# Nanobody substitutions against EthD

The target is the ethyl tert-butyl ether degradation protein EthD from an unclassified Microbacterium.

Target sequence: MSDTEVKGLLMVQMEVAPEDVAELDAWYWEEHIPERLACPGFLSARRFQMADGSPKFVALYELDGIGALETSEYRHVIENSTARTKAVGRMATITRVEYVELHDPAPQGEPAAP

Starting nanobody (numbered sequentially along the chain): QVKLQESGGGLVQPGGSLRLSCASSVPVSSLITMGWYRQAPGKQRELVAGISRRGRTKYADSVKGRFTISRDDAKNTVFLQMNSLTTEDTAVYYCNALYRENGIIKMYWGQGTQVTVSS

Predicted starting complex, target first:
Amino acid sequence: MSDTEVKGLLMVQMEVAPEDVAELDAWYWEEHIPERLACPGFLSARRFQMADGSPKFVALYELDGIGALETSEYRHVIENSTARTKAVGRMATITRVEYVELHDPAPQGEPAAP
Amino acid sequence: QVKLQESGGGLVQPGGSLRLSCASSVPVSSLITMGWYRQAPGKQRELVAGISRRGRTKYADSVKGRFTISRDDAKNTVFLQMNSLTTEDTAVYYCNALYRENGIIKMYWGQGTQVTVSS
Repeated sequence: MSDTEVKGLLMVQMEVAPEDVAELDAWYWEEHIPERLACPGFLSARRFQMADGSPKFVALYELDGIGALETSEYRHVIENSTARTKAVGRMATITRVEYVELHDPAPQGEPAAP
Repeated sequence: QVKLQESGGGLVQPGGSLRLSCASSVPVSSLITMGWYRQAPGKQRELVAGISRRGRTKYADSVKGRFTISRDDAKNTVFLQMNSLTTEDTAVYYCNALYRENGIIKMYWGQGTQVTVSS
């Protein structure tokens, strides 16, 4: 199988009221990240908070390719979100952006992969 | 790297019970979550049960009241007790776990164990 598709990145930023931070965090760890990383093509996740400590968070998902966002498995979890996920959606301001990985120029004479 | 090994699958009659085990190569207390998924032939893999580090559990609607997930930190093992089995429960069952290393969170899967519910 060819793996020539460039990698992708899904960025999801969520801002919540301070009193909702604990539930946002619990939901991410207990439900959302496991659900996403169980989808084909979701390789890893990292989470960050705004450096000033405000209740604004970003989750970064490394994707095997942007096509990971078009699989039937991903579509299923999006279309069948849990009541908990819907509640998080109501409490958060969400920004979602998709990126493709940029490549360095290939070294001249790069050897063929075995 | 986290290695997960399932055991306890097999053939069982409808109405019967099985207990699946998933042994972890790292302390289960160091995992973010552990869970069980299943996949029947021709179907998508689906969540069956999950358990968090703090012990919060979740279940698919189709198994609530019949299945119980638990963990034993001393044995580095997560269990799935499956009661009142029906033919609809026939599938390969996979253990999985979330693990964070150097700020990066990845999912790890076992190789699966077959559960067959048949007369």

All structures and outcomes here come from a structural model, so they are plausible predictions that no experiment has checked.

## Round 1: Lys58Tyr

Lys58, in the nanobody's CDR2, forms a salt bridge with the target's Glu31. With tyrosine there, predicted affinity falls sharply, and the starting design remains the baseline. The model cannot place the variant reliably, but losing a positive charge beside an acidic helix is a plausible cause.

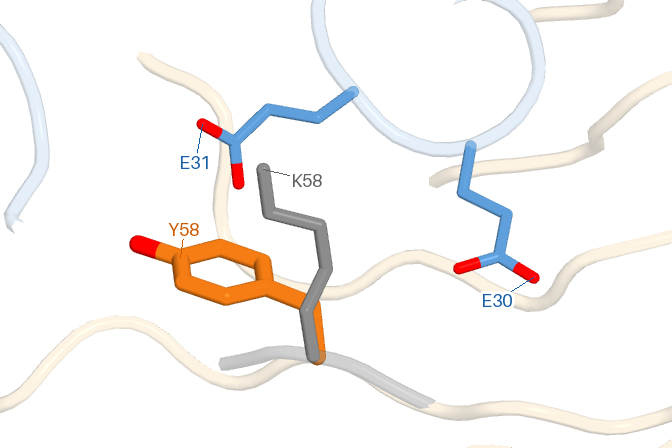
Lys58Tyr laid onto the earlier pose near target Glu30 and Glu31, with the old side chain gray, the new one orange and target residues blue. Each close-up shows one of several predicted models, with close polar atoms joined by dashes; a bond that most other predictions lack is treated as absent in the text.

## Round 2: Thr33Arg

Thr33, in CDR1, only grazes target Trp29, Glu30 and Pro34. The arginine variant scores far below the baseline and is dropped. Arginine packs against Pro34 but finds no salt bridge, so it may be too bulky here, with nothing to offset its charge.

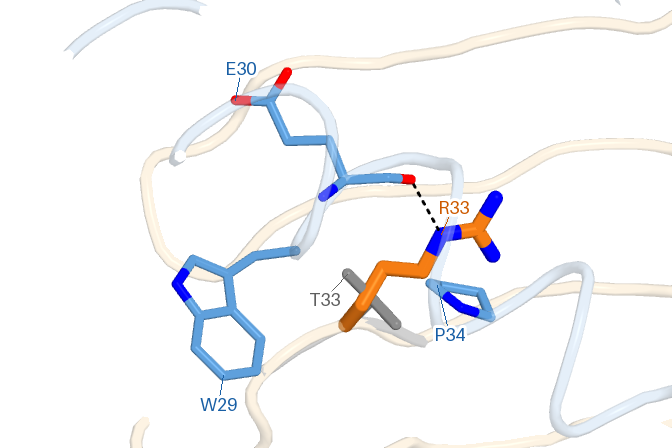
Thr33Arg with target Trp29, Glu30 and Pro34.

## Round 3: Lys106Leu

In CDR3, Lys106 rests against Ser44 on a target strand. Predicted binding is improved, making this the new baseline. Leucine keeps that contact, although the binder's Ile105 loses its packing on target Ile33. Lysine had no charged partner, so a nonpolar side chain may be cheaper to bury.

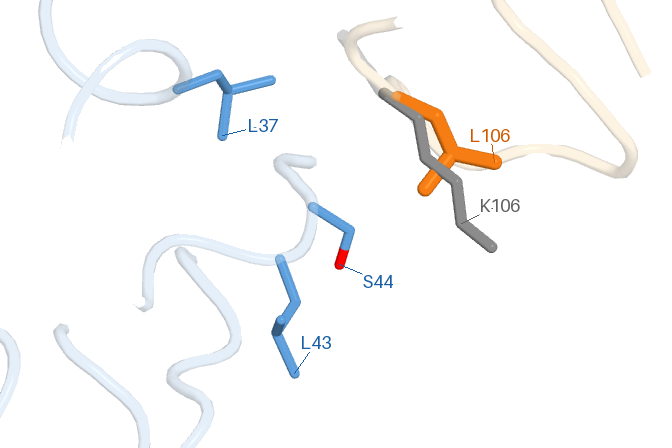
Lys106Leu with target Leu37, Leu43 and Ser44.

## Round 4: Met107Leu

Met107, also in CDR3, covers Pro34, Leu37 and Ala38 on the target helix. Leucine leaves predicted binding essentially unchanged and is not kept. It holds Leu37 and Ala38 but misses Pro34, and the binder's Leu98 comes away from Leu37. Similar greasy character is apparently enough.

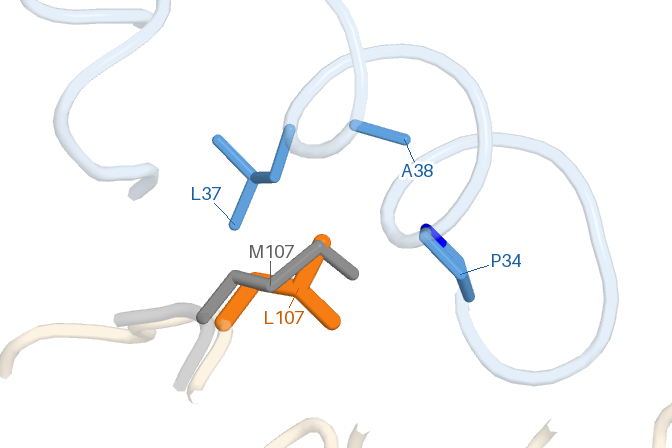
Met107Leu with target Pro34, Leu37 and Ala38.

## Round 5: Ile105Val + Leu106Asn

CDR3's Ile105 packs against target Trp29 and Ala45 and shares a backbone hydrogen bond with Ala45, while Leu106 lies on Ser44. The calculation disfavors this pair, so the baseline stands. Valine preserves isoleucine's contacts, but asparagine only brushes target Leu37, Leu43 and Ser44. That points toward lost packing at 106, though neither substitution is tested alone.

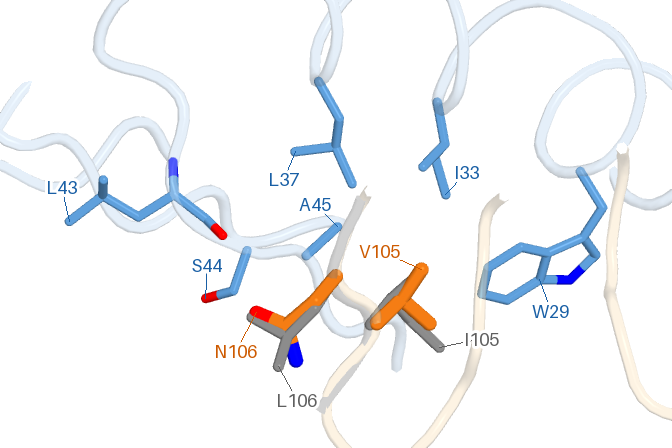
Ile105Val + Leu106Asn with target Trp29, Leu37, Ser44 and Ala45.

## Round 6: Lys58Arg + Ile105Tyr

Lys58 pairs with target Glu31, and Ile105 sits on target Trp29 and Ala45. Predicted affinity rises, and both substitutions enter the baseline.

Arginine keeps the positive charge but now packs against Glu31, while tyrosine retains isoleucine's contacts, including the backbone bond. The binder's Thr33 settles onto Glu30, whereas its Leu98, Gly103 and Met107 lose contacts with Leu37, Arg46 and Ala38, respectively. This round alone cannot say which substitution helps.

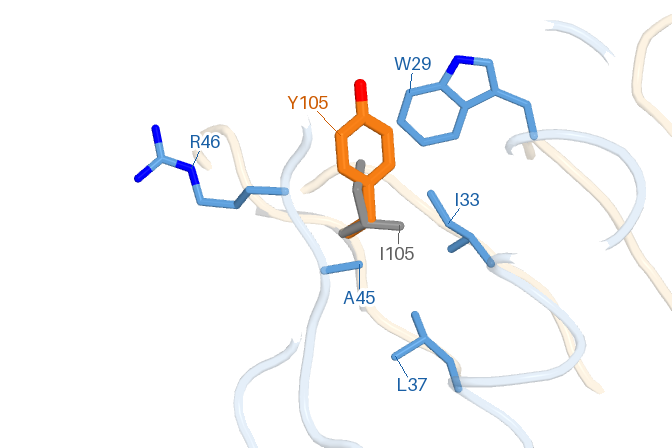
Ile105Tyr with target Trp29, Ile33, Leu37, Ala45 and Arg46.

## Round 7: Tyr105Asp

The binder's Tyr105 lies against target Trp29 and Ala45. Aspartate ranks far lower and is discarded. Both contacts and the backbone bond survive, so the likely cost is chemical: a carboxylate gives up water to sit in largely nonpolar surroundings.

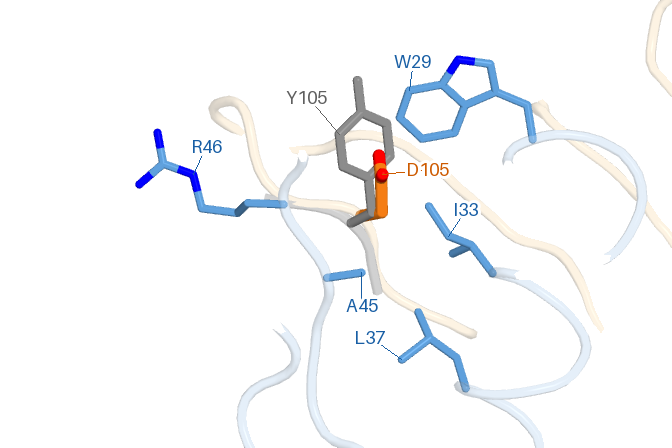
Tyr105Asp with target Trp29, Ile33, Leu37, Ala45 and Arg46.

## Round 8: Tyr105Arg

The same tyrosine, on target Trp29 and Ala45, now becomes arginine. Predicted binding is greatly reduced, and tyrosine stays. No trustworthy pose emerges, but together with aspartate, the result suggests that this site dislikes charge of either sign.

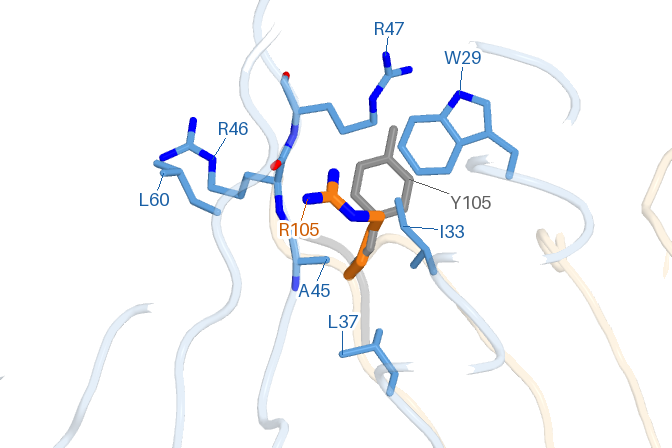
Tyr105Arg laid onto the earlier pose, with target Trp29, Ile33, Ala45, Arg46 and Arg47.

## Round 9: Met107Arg

In the baseline, the binder's Met107 touches target Pro34 and Leu37. Arginine is strongly disfavored by the calculation and is not adopted. The binding geometry becomes uncertain. Since leucine is tolerated, the trouble is probably a large charged group on a hydrophobic patch.

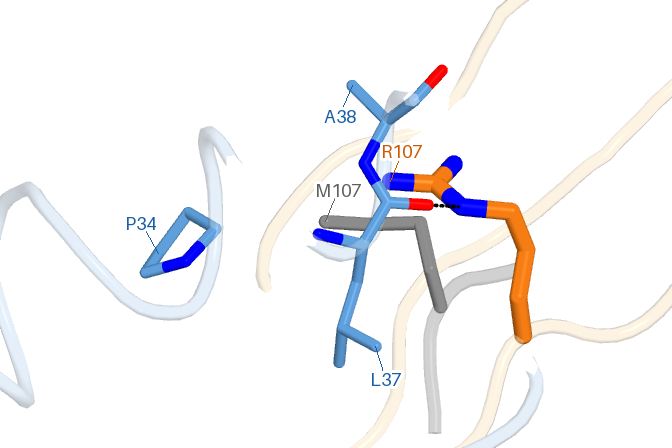
Met107Arg with target Pro34, Leu37 and Ala38.

## Round 10: Tyr105Ile

This reverts the residue facing target Trp29 and Ala45 while keeping the binder's Arg58. The variant scores about level with the baseline, which retains tyrosine. Isoleucine makes the same contacts, and those lost by the binder's Leu98, Gly103 and Met107 in round 6 return. With the two side chains roughly interchangeable, that round's gain most likely comes from Lys58Arg.

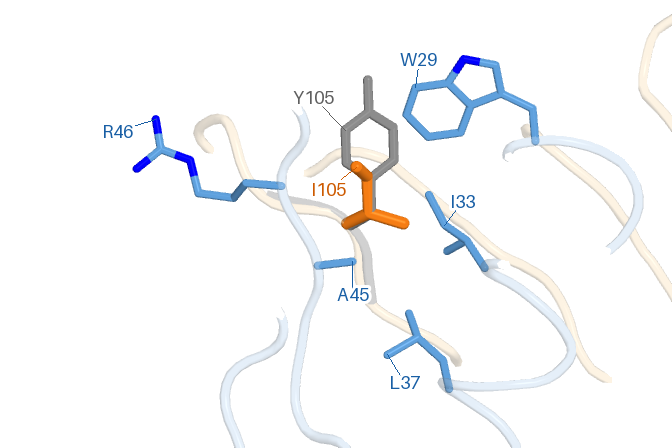
Tyr105Ile with target Trp29, Ile33, Leu37, Ala45 and Arg46.

## Round 11: Ser52Asn

Ser52, in CDR2, packs against target Glu30. With asparagine, predicted affinity falls, so serine stays. The new side chain hardly reaches Glu30, suggesting that the smaller residue fits better. Two gains elsewhere do not compensate: the binder's Arg45 hydrogen bonds to the backbone of target Ala38, and Tyr105 meets target Ile33.

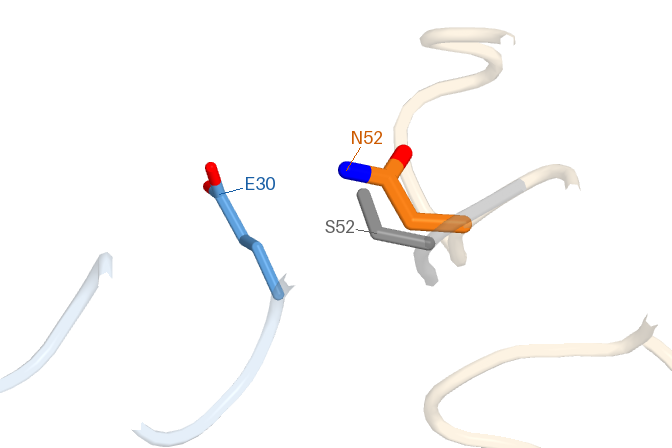
Ser52Asn with target Glu30.

## Round 12: Arg56Ser

CDR2's Arg56 packs on target Glu30 and forms a salt bridge with it, but also lies near the like-charged target Arg84. Predicted binding is about the same with serine, and the baseline is kept. Serine has little contact with Glu30, so lost attraction and relieved repulsion may roughly cancel.

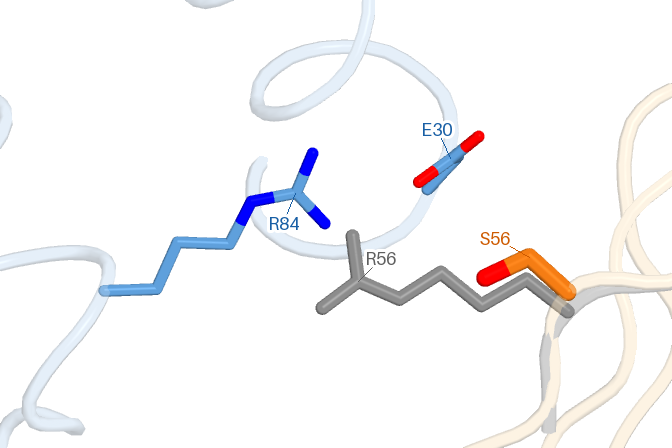
Arg56Ser with target Glu30 and Arg84.

## Round 13: Gly103Ala

Gly103, in CDR3, now only skims target Arg46. Alanine ranks alongside the baseline and is not carried forward. It is just as peripheral, and the added methyl group seems to find nothing to pack against.

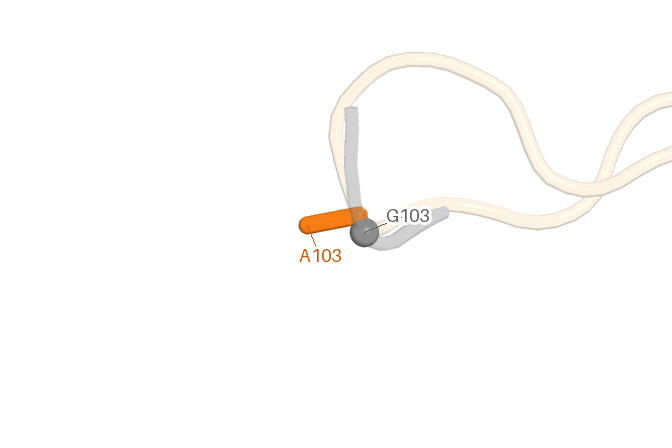
Gly103Ala, with no target residue close enough to be drawn.

## Round 14: Tyr105Trp + Leu106Asn

The binder's Tyr105 contacts target Trp29 and Ala45, and Leu106 contacts Ser44. Replacing both scores far below the baseline, and neither substitution is kept.

Tryptophan keeps the backbone bond and spreads onto target Ile33, Arg46 and Arg47, while the binder's Arg100 reaches Trp29. Asparagine again makes only glancing contacts. Lost packing at 106, crowding at 105 or both could be responsible. Either way, a broader footprint does not guarantee better predicted binding.

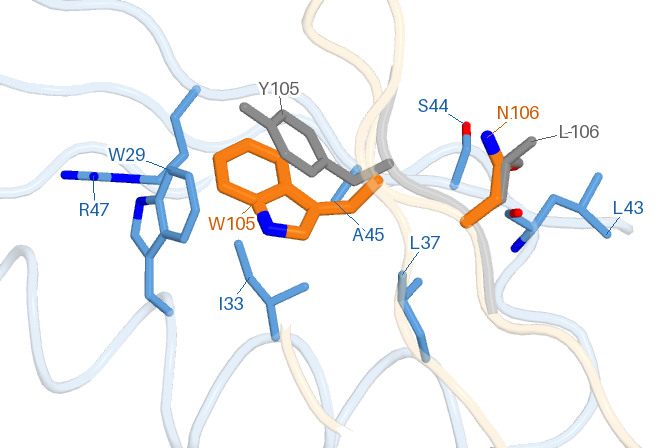
Tyr105Trp + Leu106Asn with target Trp29, Ile33, Ser44, Ala45 and Arg47.

## Round 15: Ile32Leu

In the baseline, CDR1's Ile32 makes only faint contact with target Trp29. Predicted affinity rises sharply with leucine, which joins the baseline.

Leucine packs against Trp29, probably because branching farther from the backbone suits the indole ring. The binder's Ser52 also meets Trp29 and hydrogen bonds to Glu30, and its Arg45 bonds to the Ala38 backbone. Meanwhile, Arg56 loses its salt bridge and Tyr105 leaves Trp29, so the benefit may reflect a wider resettling of the interface.

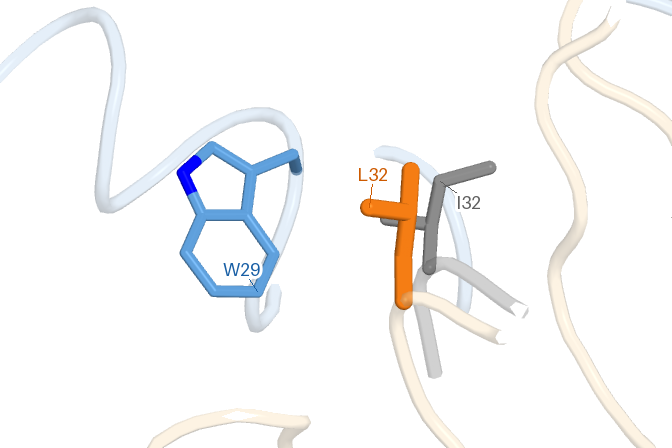
Ile32Leu with target Trp29.

## Round 16: Met107Ile

The binder's Met107 still rests on target Pro34 and Leu37. Isoleucine leaves predicted binding effectively unchanged, so methionine stays. It adds a contact with target Ala38, while the binder's Thr33 loses Pro34. As with leucine, hydrophobicity seems to matter more than exact shape.

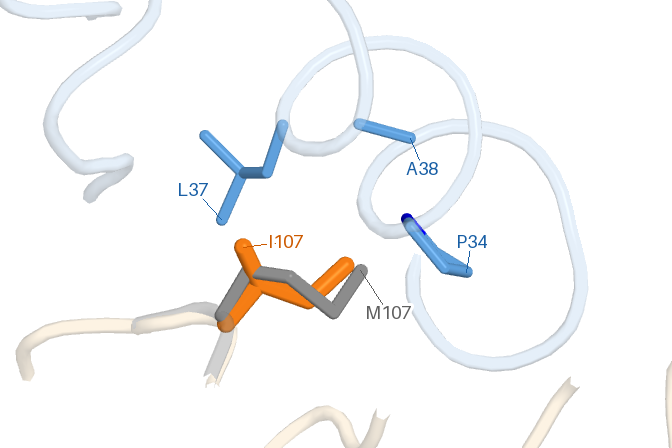
Met107Ile with target Pro34, Leu37 and Ala38.

## What this target wants

The best design is the round 15 baseline, Ile32Leu + Lys58Arg + Ile105Tyr + Lys106Leu. It ranks far above the start and has a confidently predicted interface.

Final sequence: QVKLQESGGGLVQPGGSLRLSCASSVPVSSLLTMGWYRQAPGKQRELVAGISRRGRTRYADSVKGRFTISRDDAKNTVFLQMNSLTTEDTAVYYCNALYRENGIYLMYWGQGTQVTVSS

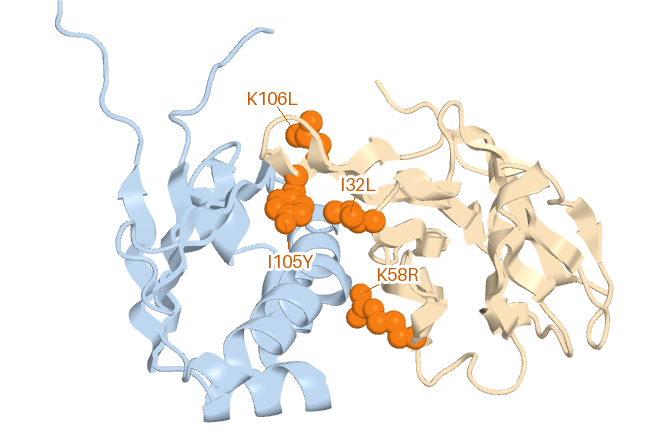
The final complex, with the target pale blue, the binder pale orange and side chains that differ from the start as orange spheres.

The predictions favor nonpolar cover for the target's Trp29, Ile33, Pro34, Leu37 and Ala38. Leucine at binder position 32, facing Trp29, gives the largest gain. Position 105 accepts isoleucine or tyrosine and pairs its backbone with target Ala45. Position 106 does best with leucine, and 107 takes methionine, leucine or isoleucine. The binder's Leu98, Tyr37 and Trp109 complete this cover but were never varied.

Along the target's acidic Glu30, Glu31 and Glu35, the calculation favors a small serine at binder position 52 and a positive residue at 58, preferably arginine, which ends up bridging to Glu35. The binder's untested Arg54 pairs with Glu30, while positions 56 and 103 tolerate the small residues tried.

The predictions argue against charge at 105 or 107, arginine at 33, tyrosine at 58 and asparagine at 52. Asparagine at 106 is also suspect, though it only appears alongside other substitutions.